# A nanobody against a greasy patch among lysines

How do you cover a greasy patch that is surrounded by charge? That was the problem posed by this site on a DUF4878 domain-containing protein from Prevotella bivia. Two phenylalanines sat on a helix beside a partly hydrophobic strand, with lysines all around. A lysine offers both a hydrocarbon stem to lean against and a charged tip that is costly to bury without a partner.

The target sequence: MLQQHKWQYLAAIALTALFMACGSKKGEEAKDGFFAAKAAKAYYEQLVKGKFDAFINGEVRSQRLPQTYKDQLAINLQKFTEARTKDHAKVDSITIVNATFSVKDSTARAYLMLHYADTTQEQIVVPMEKYHGKWLMR

The starting nanobody: EVQLVESGGGLVQPGRSLTLSCAASGFTIRDYVMGWYRQAPGKQRELVAAIFDNFTSYADSVKGRFTISRDNAKNSIYLQMNSLRPEDTALYYCAALDDEGDDVEYWGQGTQVTVSS

A model of the two together, with the target as the first chain:
Amino acid sequence: MLQQHKWQYLAAIALTALFMACGSKKGEEAKDGFFAAKAAKAYYEQLVKGKFDAFINGEVRSQRLPQTYKDQLAINLQKFTEARTKDHAKVDSITIVNATFSVKDSTARAYLMLHYADTTQEQIVVPMEKYHGKWLMR
Amino acid sequence: EVQLVESGGGLVQPGRSLTLSCAASGFTIRDYVMGWYRQAPGKQRELVAAIFDNFTSYADSVKGRFTISRDNAKNSIYLQMNSLRPEDTALYYCAALDDEGDDVEYWGQGTQVTVSS
Repeated sequence: MLQQHKWQYLAAIALTALFMACGSKKGEEAKDGFFAAKAAKAYYEQLVKGKFDAFINGEVRSQRLPQTYKDQLAINLQKFTEARTKDHAKVDSITIVNATFSVKDSTARAYLMLHYADTTQEQIVVPMEKYHGKWLMR
Repeated sequence: EVQLVESGGGLVQPGRSLTLSCAASGFTIRDYVMGWYRQAPGKQRELVAAIFDNFTSYADSVKGRFTISRDNAKNSIYLQMNSLRPEDTALYYCAALDDEGDDVEYWGQGTQVTVSS
């Protein structure tokens, strides 16, 4: 079967008996929340590294914005992070605590732990939405 | 050349334990969502457990009995399978998952686990 995405294979696979055996929604929910959390962690790692364009492009709201507007968002985000790093310890690492997934809305909440250089920690909640096959931040 | 090589399968009695191992070469598991899939006779392959960083997830049917772990220095993942049941009988595959979706980028060849009296 390929991978060539032929309709005749997809139609043959749609037999009802296989759907009953393979279609656990609970297993799908666990996996989707896992990928949402991985994506959220990656976006925040980009933010911590100063890759503001990459972080902004990971947001749902940015998908329909003009580039000039996104450029202004990046400038504002840079100013915010520069101000924050003057008064706060830097983030050393980010780990995933948990994730939840809503099948009805194709949304998730990713729970990340920010580990600061001064050994303090902060948990954040990142709302996520699946947009055209990709997990983006809301 | 990418390879995923599973080992540790076998025949065991119900209630016993097995540990599966998967050694990866040709890529670094640290950068991937790694998982264990299983396929029972006549059924489709299903995700059993997955790991990335320090986050794990499990299918409901194995939660509390199976534990996935990894050793980045050995470029390996493991599946500890406790309290085995006949319905756990399957071919178990190590997998590296695609970042963009639910697809698997690399598959192992599989190791057979048979649970029977």

All structures and effects on binding described here came from a prediction model, and none from a laboratory experiment. Residues are numbered sequentially along each chain, not by an antibody scheme.

At the outset, the nanobody's Val33, Ala50, Phe52 and Phe55 gathered around target Phe34, while its Val33 and Leu97 met target Phe35. In its CDR3 loop, Asp99 and Asp102 formed salt bridges with target Lys38 and Lys31, respectively. Every change was made in the nanobody, and each mutant was compared with the best design so far, which I will call the reference.

## CDR3 and the margins of CDR2

The first mutant combined Asp53 to Ile with Asp102 to Glu, and predicted affinity fell. Asp53, in CDR2, had only grazed target Lys41 and the strand from Ile94 to Ile96. Asp102 had its salt bridge, but also sat near the like charge of target Asp32. The mutant could not be placed reliably, and this pair alone could not tell us which change was responsible.

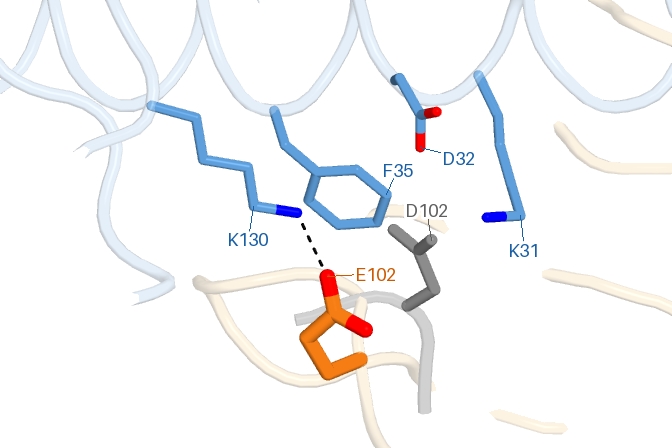
Asp102 to Glu, with the old side chain gray, the new one orange, and target Lys31, Asp32, Phe35 and Lys130 blue. Only one of the repeated predictions is pictured each time, with dashes for its possible hydrogen bonds; the description keeps to bonds found in a majority of the models.

Changing Glu100 to Tyr was expected to hurt. This CDR3 glutamate had merely brushed target Gly133 and Lys134, and no dependable pose emerged for the tyrosine. Such light contacts did not explain the loss.

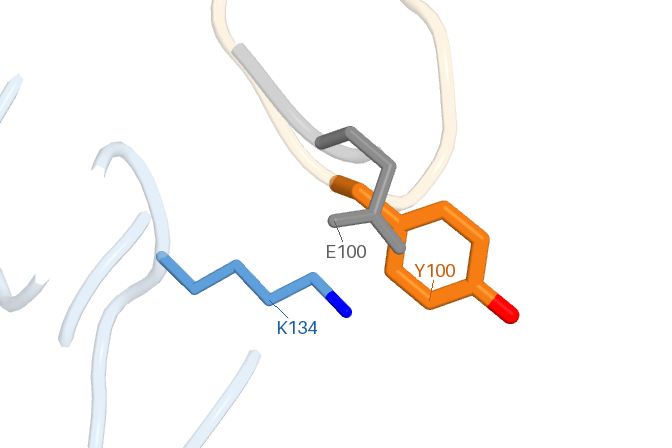
Glu100 to Tyr, shown with target Lys134.

With Ser57 to Met and Asp102 to Ile together, computed binding went down. Ser57, in CDR2, had lain at the fringe of target Ala30 and Phe34. A methionine might in principle reach further onto that ring, but the complex was too uncertain to say, and isoleucine could not replace the salt bridge at 102.

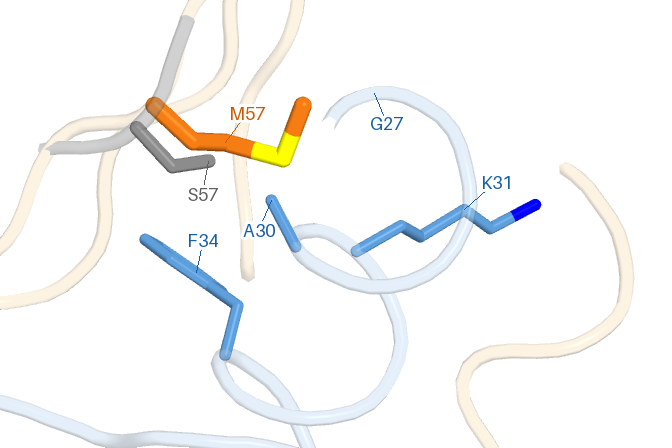
Ser57 to Met beside target Gly27, Ala30, Lys31 and Phe34.

What about Asp102 to Ile alone? Predicted affinity fell, again without a trustworthy pose. The change removed a possible repulsion from target Asp32 along with the attraction to target Lys31, so the acid was probably worth more than it cost.

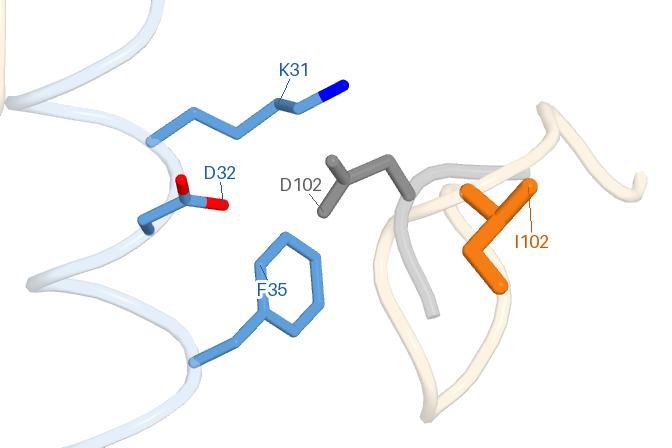
Asp102 to Ile near target Lys31, Asp32 and Phe35.

## Between the helix and the strand

Next came Phe52 to Tyr with Ser57 to Val, and computed binding went down. Phe52 had nestled against target Phe34, Lys38 and Ile96, where an added hydroxyl might be hard to accommodate. With two changes and no settled geometry, that was only a suspicion.

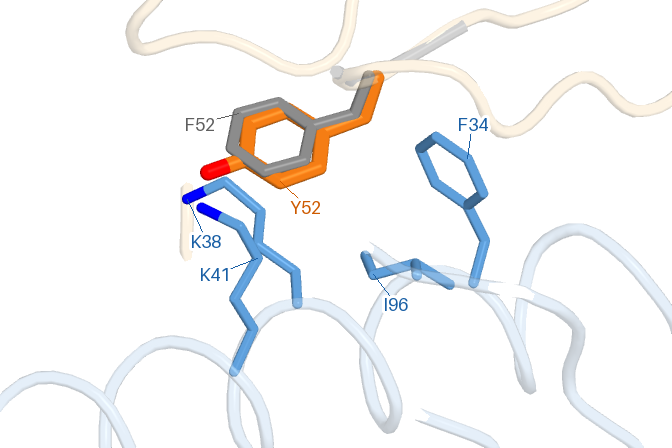
Phe52 to Tyr among target Phe34, Lys38, Lys41 and Ile96.

Pairing Asp31 to Thr with Glu100 to Pro left predicted affinity about where it was. In CDR1, Thr31 gave up the aspartate's faint contact with target Lys38. The nanobody shifted, bringing Pro100 against target Ala39 and Phe52 against target Lys41, but the new contacts brought no net gain. Neither acid appeared essential, and the reference stayed as it was.

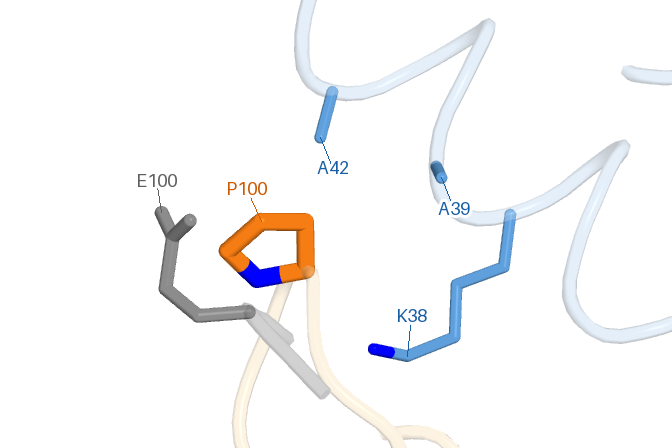
Glu100 to Pro, with target Lys38, Ala39 and Ala42.

The combination of Phe52 to Tyr and Asp53 to Asn was expected to hurt. These CDR2 neighbours had both faced target Ile96, the ring closely and the acid loosely. No reliable structure showed what their replacements did.

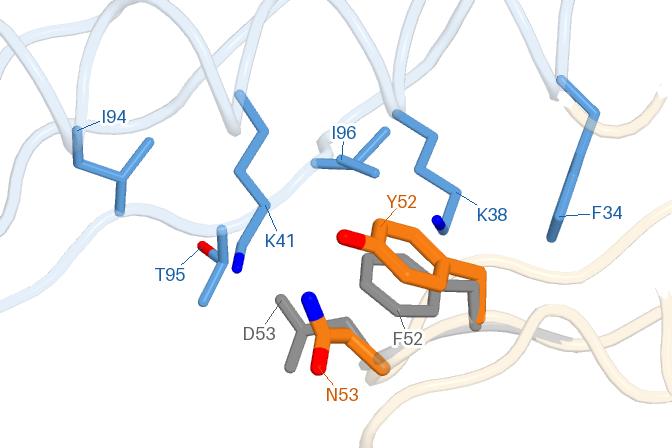
Phe52 to Tyr and Asp53 to Asn, with target Phe34, Lys38, Lys41 and Ile94 to Ile96.

When Asp53 to Asn was made by itself, computed binding hardly moved, and the change was not kept. Asn53 just reached target Ile96, while the nanobody's Ala50 lost contact with target Phe34. Since asparagine was tolerated, Tyr52 became the likely cause of the previous loss, perhaps because it put a polar group in a largely hydrophobic space.

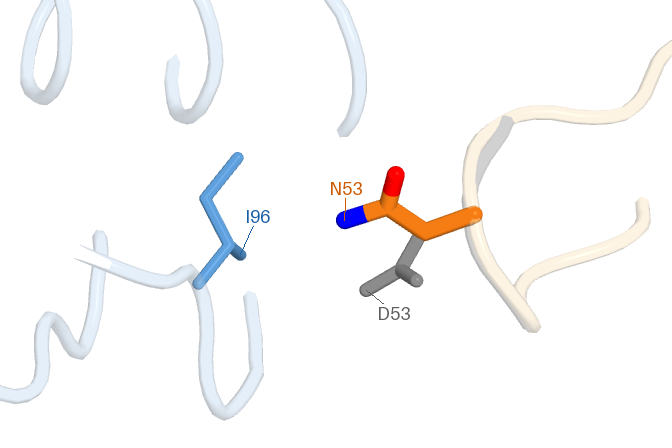
Asp53 to Asn next to target Ile96.

## Around the two phenylalanines

Asp102 to Glu was then made by itself, and predicted affinity rose. The side chain was one methylene longer, and the pose shifted. In place of the bridge to target Lys31, Glu102 paired with target Lys130, lay against target Phe35 and formed a hydrogen bond to target Trp135. Target Asp32 was still close, so the gain probably came from reach more than from relieved repulsion. This mutant became the reference. It also pointed to Ile53 as the liability in our first pair.

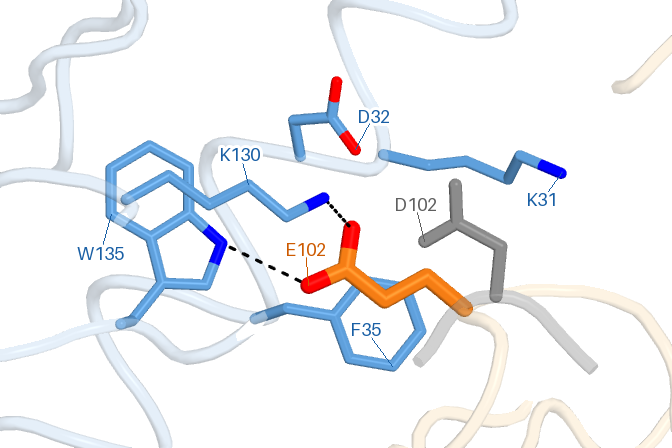
Asp102 to Glu amid target Lys31, Asp32, Phe35, Lys130 and Trp135.

On that background, Asp53 to Gln sent computed binding sharply down. The aspartate's glancing contacts with target Lys41 and the strand did not account for so large an effect, and the mutant had no convincing placement. Asparagine had been tolerated in the earlier reference, which suggested that length mattered here, beyond any loss of charge.

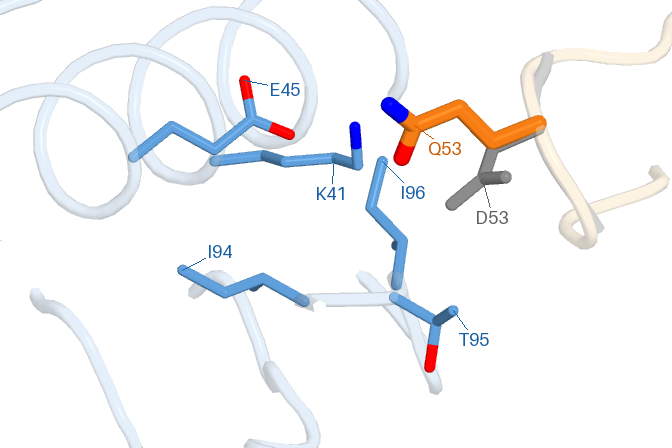
Asp53 to Gln, with target Lys41, Glu45 and Ile94 to Ile96.

Val33 to Ile, made together with Phe55 to Met, was expected to help. In CDR1, Ile33 kept both target phenylalanines and also reached target Lys38. Met55 covered the same target residues as the ring had: Phe34, Ile96, Asn98 and Ala99. Nearby, the nanobody's Asp53 gained a salt bridge to target Lys41 and settled against target Thr95 and Ile96. A flexible methionine may have let CDR2 sit closer, or isoleucine may have filled a gap, but their effects could not be separated. Both were carried forward.

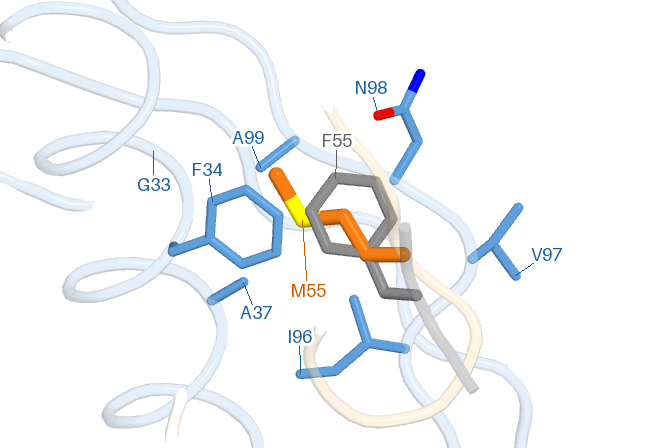
Phe55 to Met, with target Phe34, Ala37 and Ile96 to Ala99.

The next mutant carried Phe52 to Val and Tyr58 to Thr, and computed binding went up. Though much smaller, Val52 still touched target Phe34, Lys38 and Ile96. Position 58 made no lasting contact with the target before or after. What appeared was a hydrogen bond between the backbones of the nanobody's Asn54 and target Ile96. Less bulk plausibly let the loop approach the strand, although neither change was tested alone. Both entered the reference.

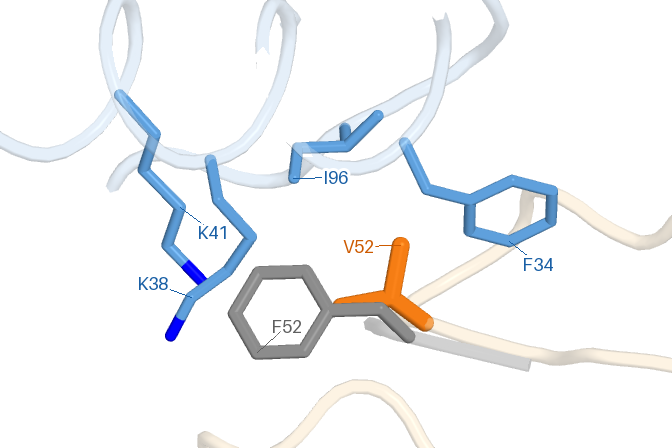
Phe52 to Val among target Phe34, Lys38, Lys41 and Ile96.

## The helix face and the strand edge

With Ile33 to Arg and Asp99 to Ile, predicted affinity fell steeply. Arg33 still met both target phenylalanines and even formed a salt bridge with target Asp32, but the nanobody sat in a different pose. Ile99 only skimmed those rings, and the aspartate's packing and salt bridge with target Lys38 were gone. The new ion pair apparently could not repay the loss of the old arrangement.

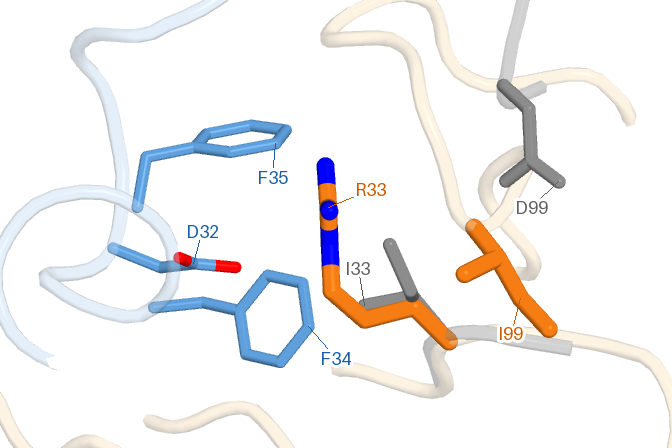
Ile33 to Arg and Asp99 to Ile, with target Asp32, Phe34 and Phe35.

Asn54 to Phe plus Glu102 to Val was expected to hurt badly, and gave no credible pose. Valine could not keep the glutamate's bridge to target Lys130. Asn54 had bonded to target Ile96 through its backbone, but a side chain can still influence such a bond, since asparagine tolerates turn shapes that phenylalanine disfavours. Either change could have done the damage.

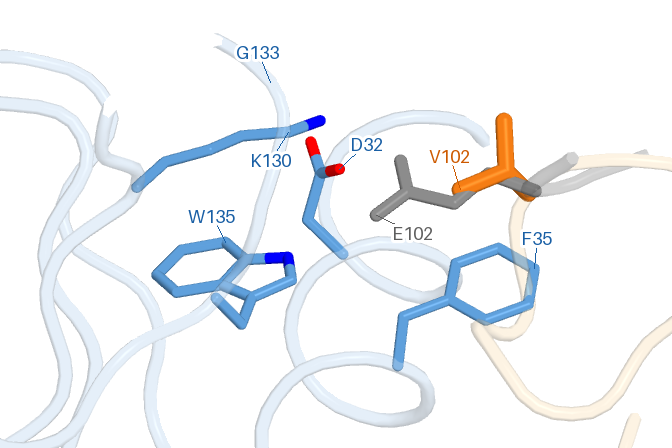
Glu102 to Val near target Asp32, Phe35, Lys130 and Trp135.

After the single change Asp53 to Val, computed binding went far down. In the reference, this aspartate paired with target Lys41, rested on target Thr95 and Ile96, and formed a hydrogen bond to the latter's backbone. The mutant's position was uncertain, but a valine side chain could supply neither polar interaction, which probably contributed to the loss.

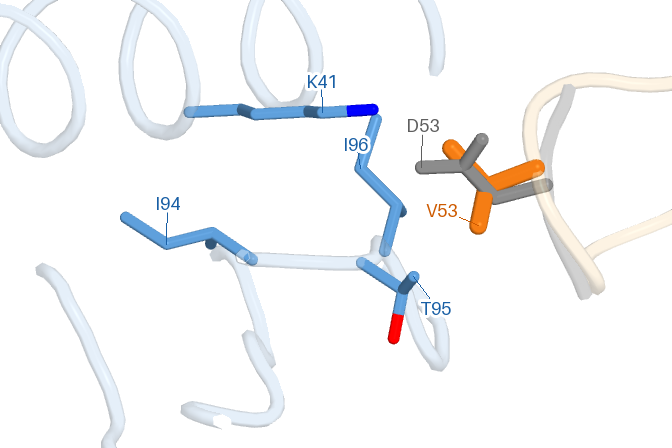
Asp53 to Val beside target Lys41, Ile94, Thr95 and Ile96.

Combining Ile33 to Tyr with Asp103 to Trp made predicted affinity fall a long way. Tyr33 kept target Lys38 but lost both phenylalanines. In CDR3, Asp103 had scarcely met target Phe35, whereas Trp103 lay against target Lys25. As the pose shifted, the nanobody's Leu47 moved from target Lys31 to Phe35, its Ser57 bonded to target Asp32, and its Val52 left target Ile96. The backbone hydrogen bond to target Lys38 passed from the nanobody's Asp31 to its Asp98. One or both large rings seemed to have displaced a better fit.

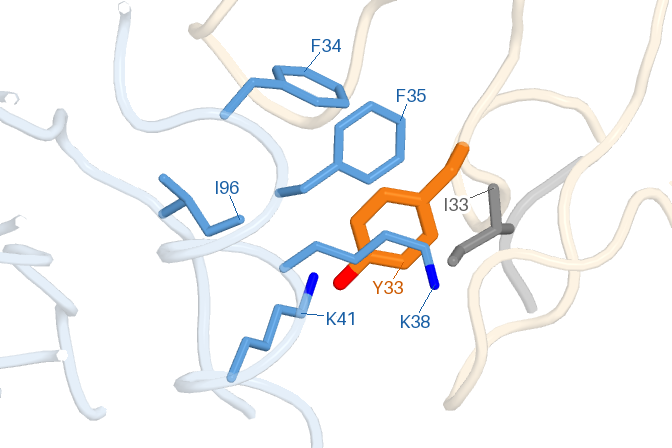
Ile33 to Tyr, with target Phe34, Phe35, Lys38, Lys41 and Ile96.

## The interface as a whole

The best design carried Val33 to Ile, Phe52 to Val, Phe55 to Met, Tyr58 to Thr and Asp102 to Glu. Its predicted binding was far better than that of the start, and its interface was modelled with confidence.

Its sequence: EVQLVESGGGLVQPGRSLTLSCAASGFTIRDYIMGWYRQAPGKQRELVAAIVDNMTSTADSVKGRFTISRDNAKNSIYLQMNSLRPEDTALYYCAALDDEGEDVEYWGQGTQVTVSS

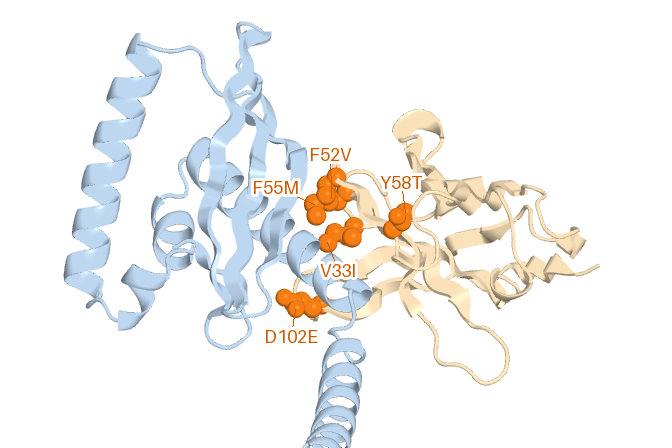
The final complex, with the target pale blue, the nanobody pale orange and the side chains that differ from the start as orange spheres.

So what did this target want? Over its Phe34, Phe35 and Ile96, the predictions favoured nonaromatic hydrophobic side chains on the nanobody: Ile33, Val52 and Met55, supported by Ala50 and Leu97. Those three changes all arrived in double mutants, so their individual shares remained unknown.

Around that centre, the predictions favoured acids matched to lysines, with Asp53 facing target Lys41, Asp99 facing target Lys38 and Glu102 facing target Lys130. Reach appeared to matter, since 53 suited a short polar residue and 102 the longer acid. Backbone hydrogen bonds from the nanobody's Asp31 and Asn54 to target Lys38 and Ile96 added to the fit.

The predictions argued against hydrophobic residues at nanobody positions 53 and 102, glutamine at 53, and tyrosine at 100 and probably 52. Arginine or tyrosine at 33 was also suspect, though each was seen only with another change. The favoured binder covered the greasy patch without excess bulk and met the neighbouring lysines with acids of suitable length.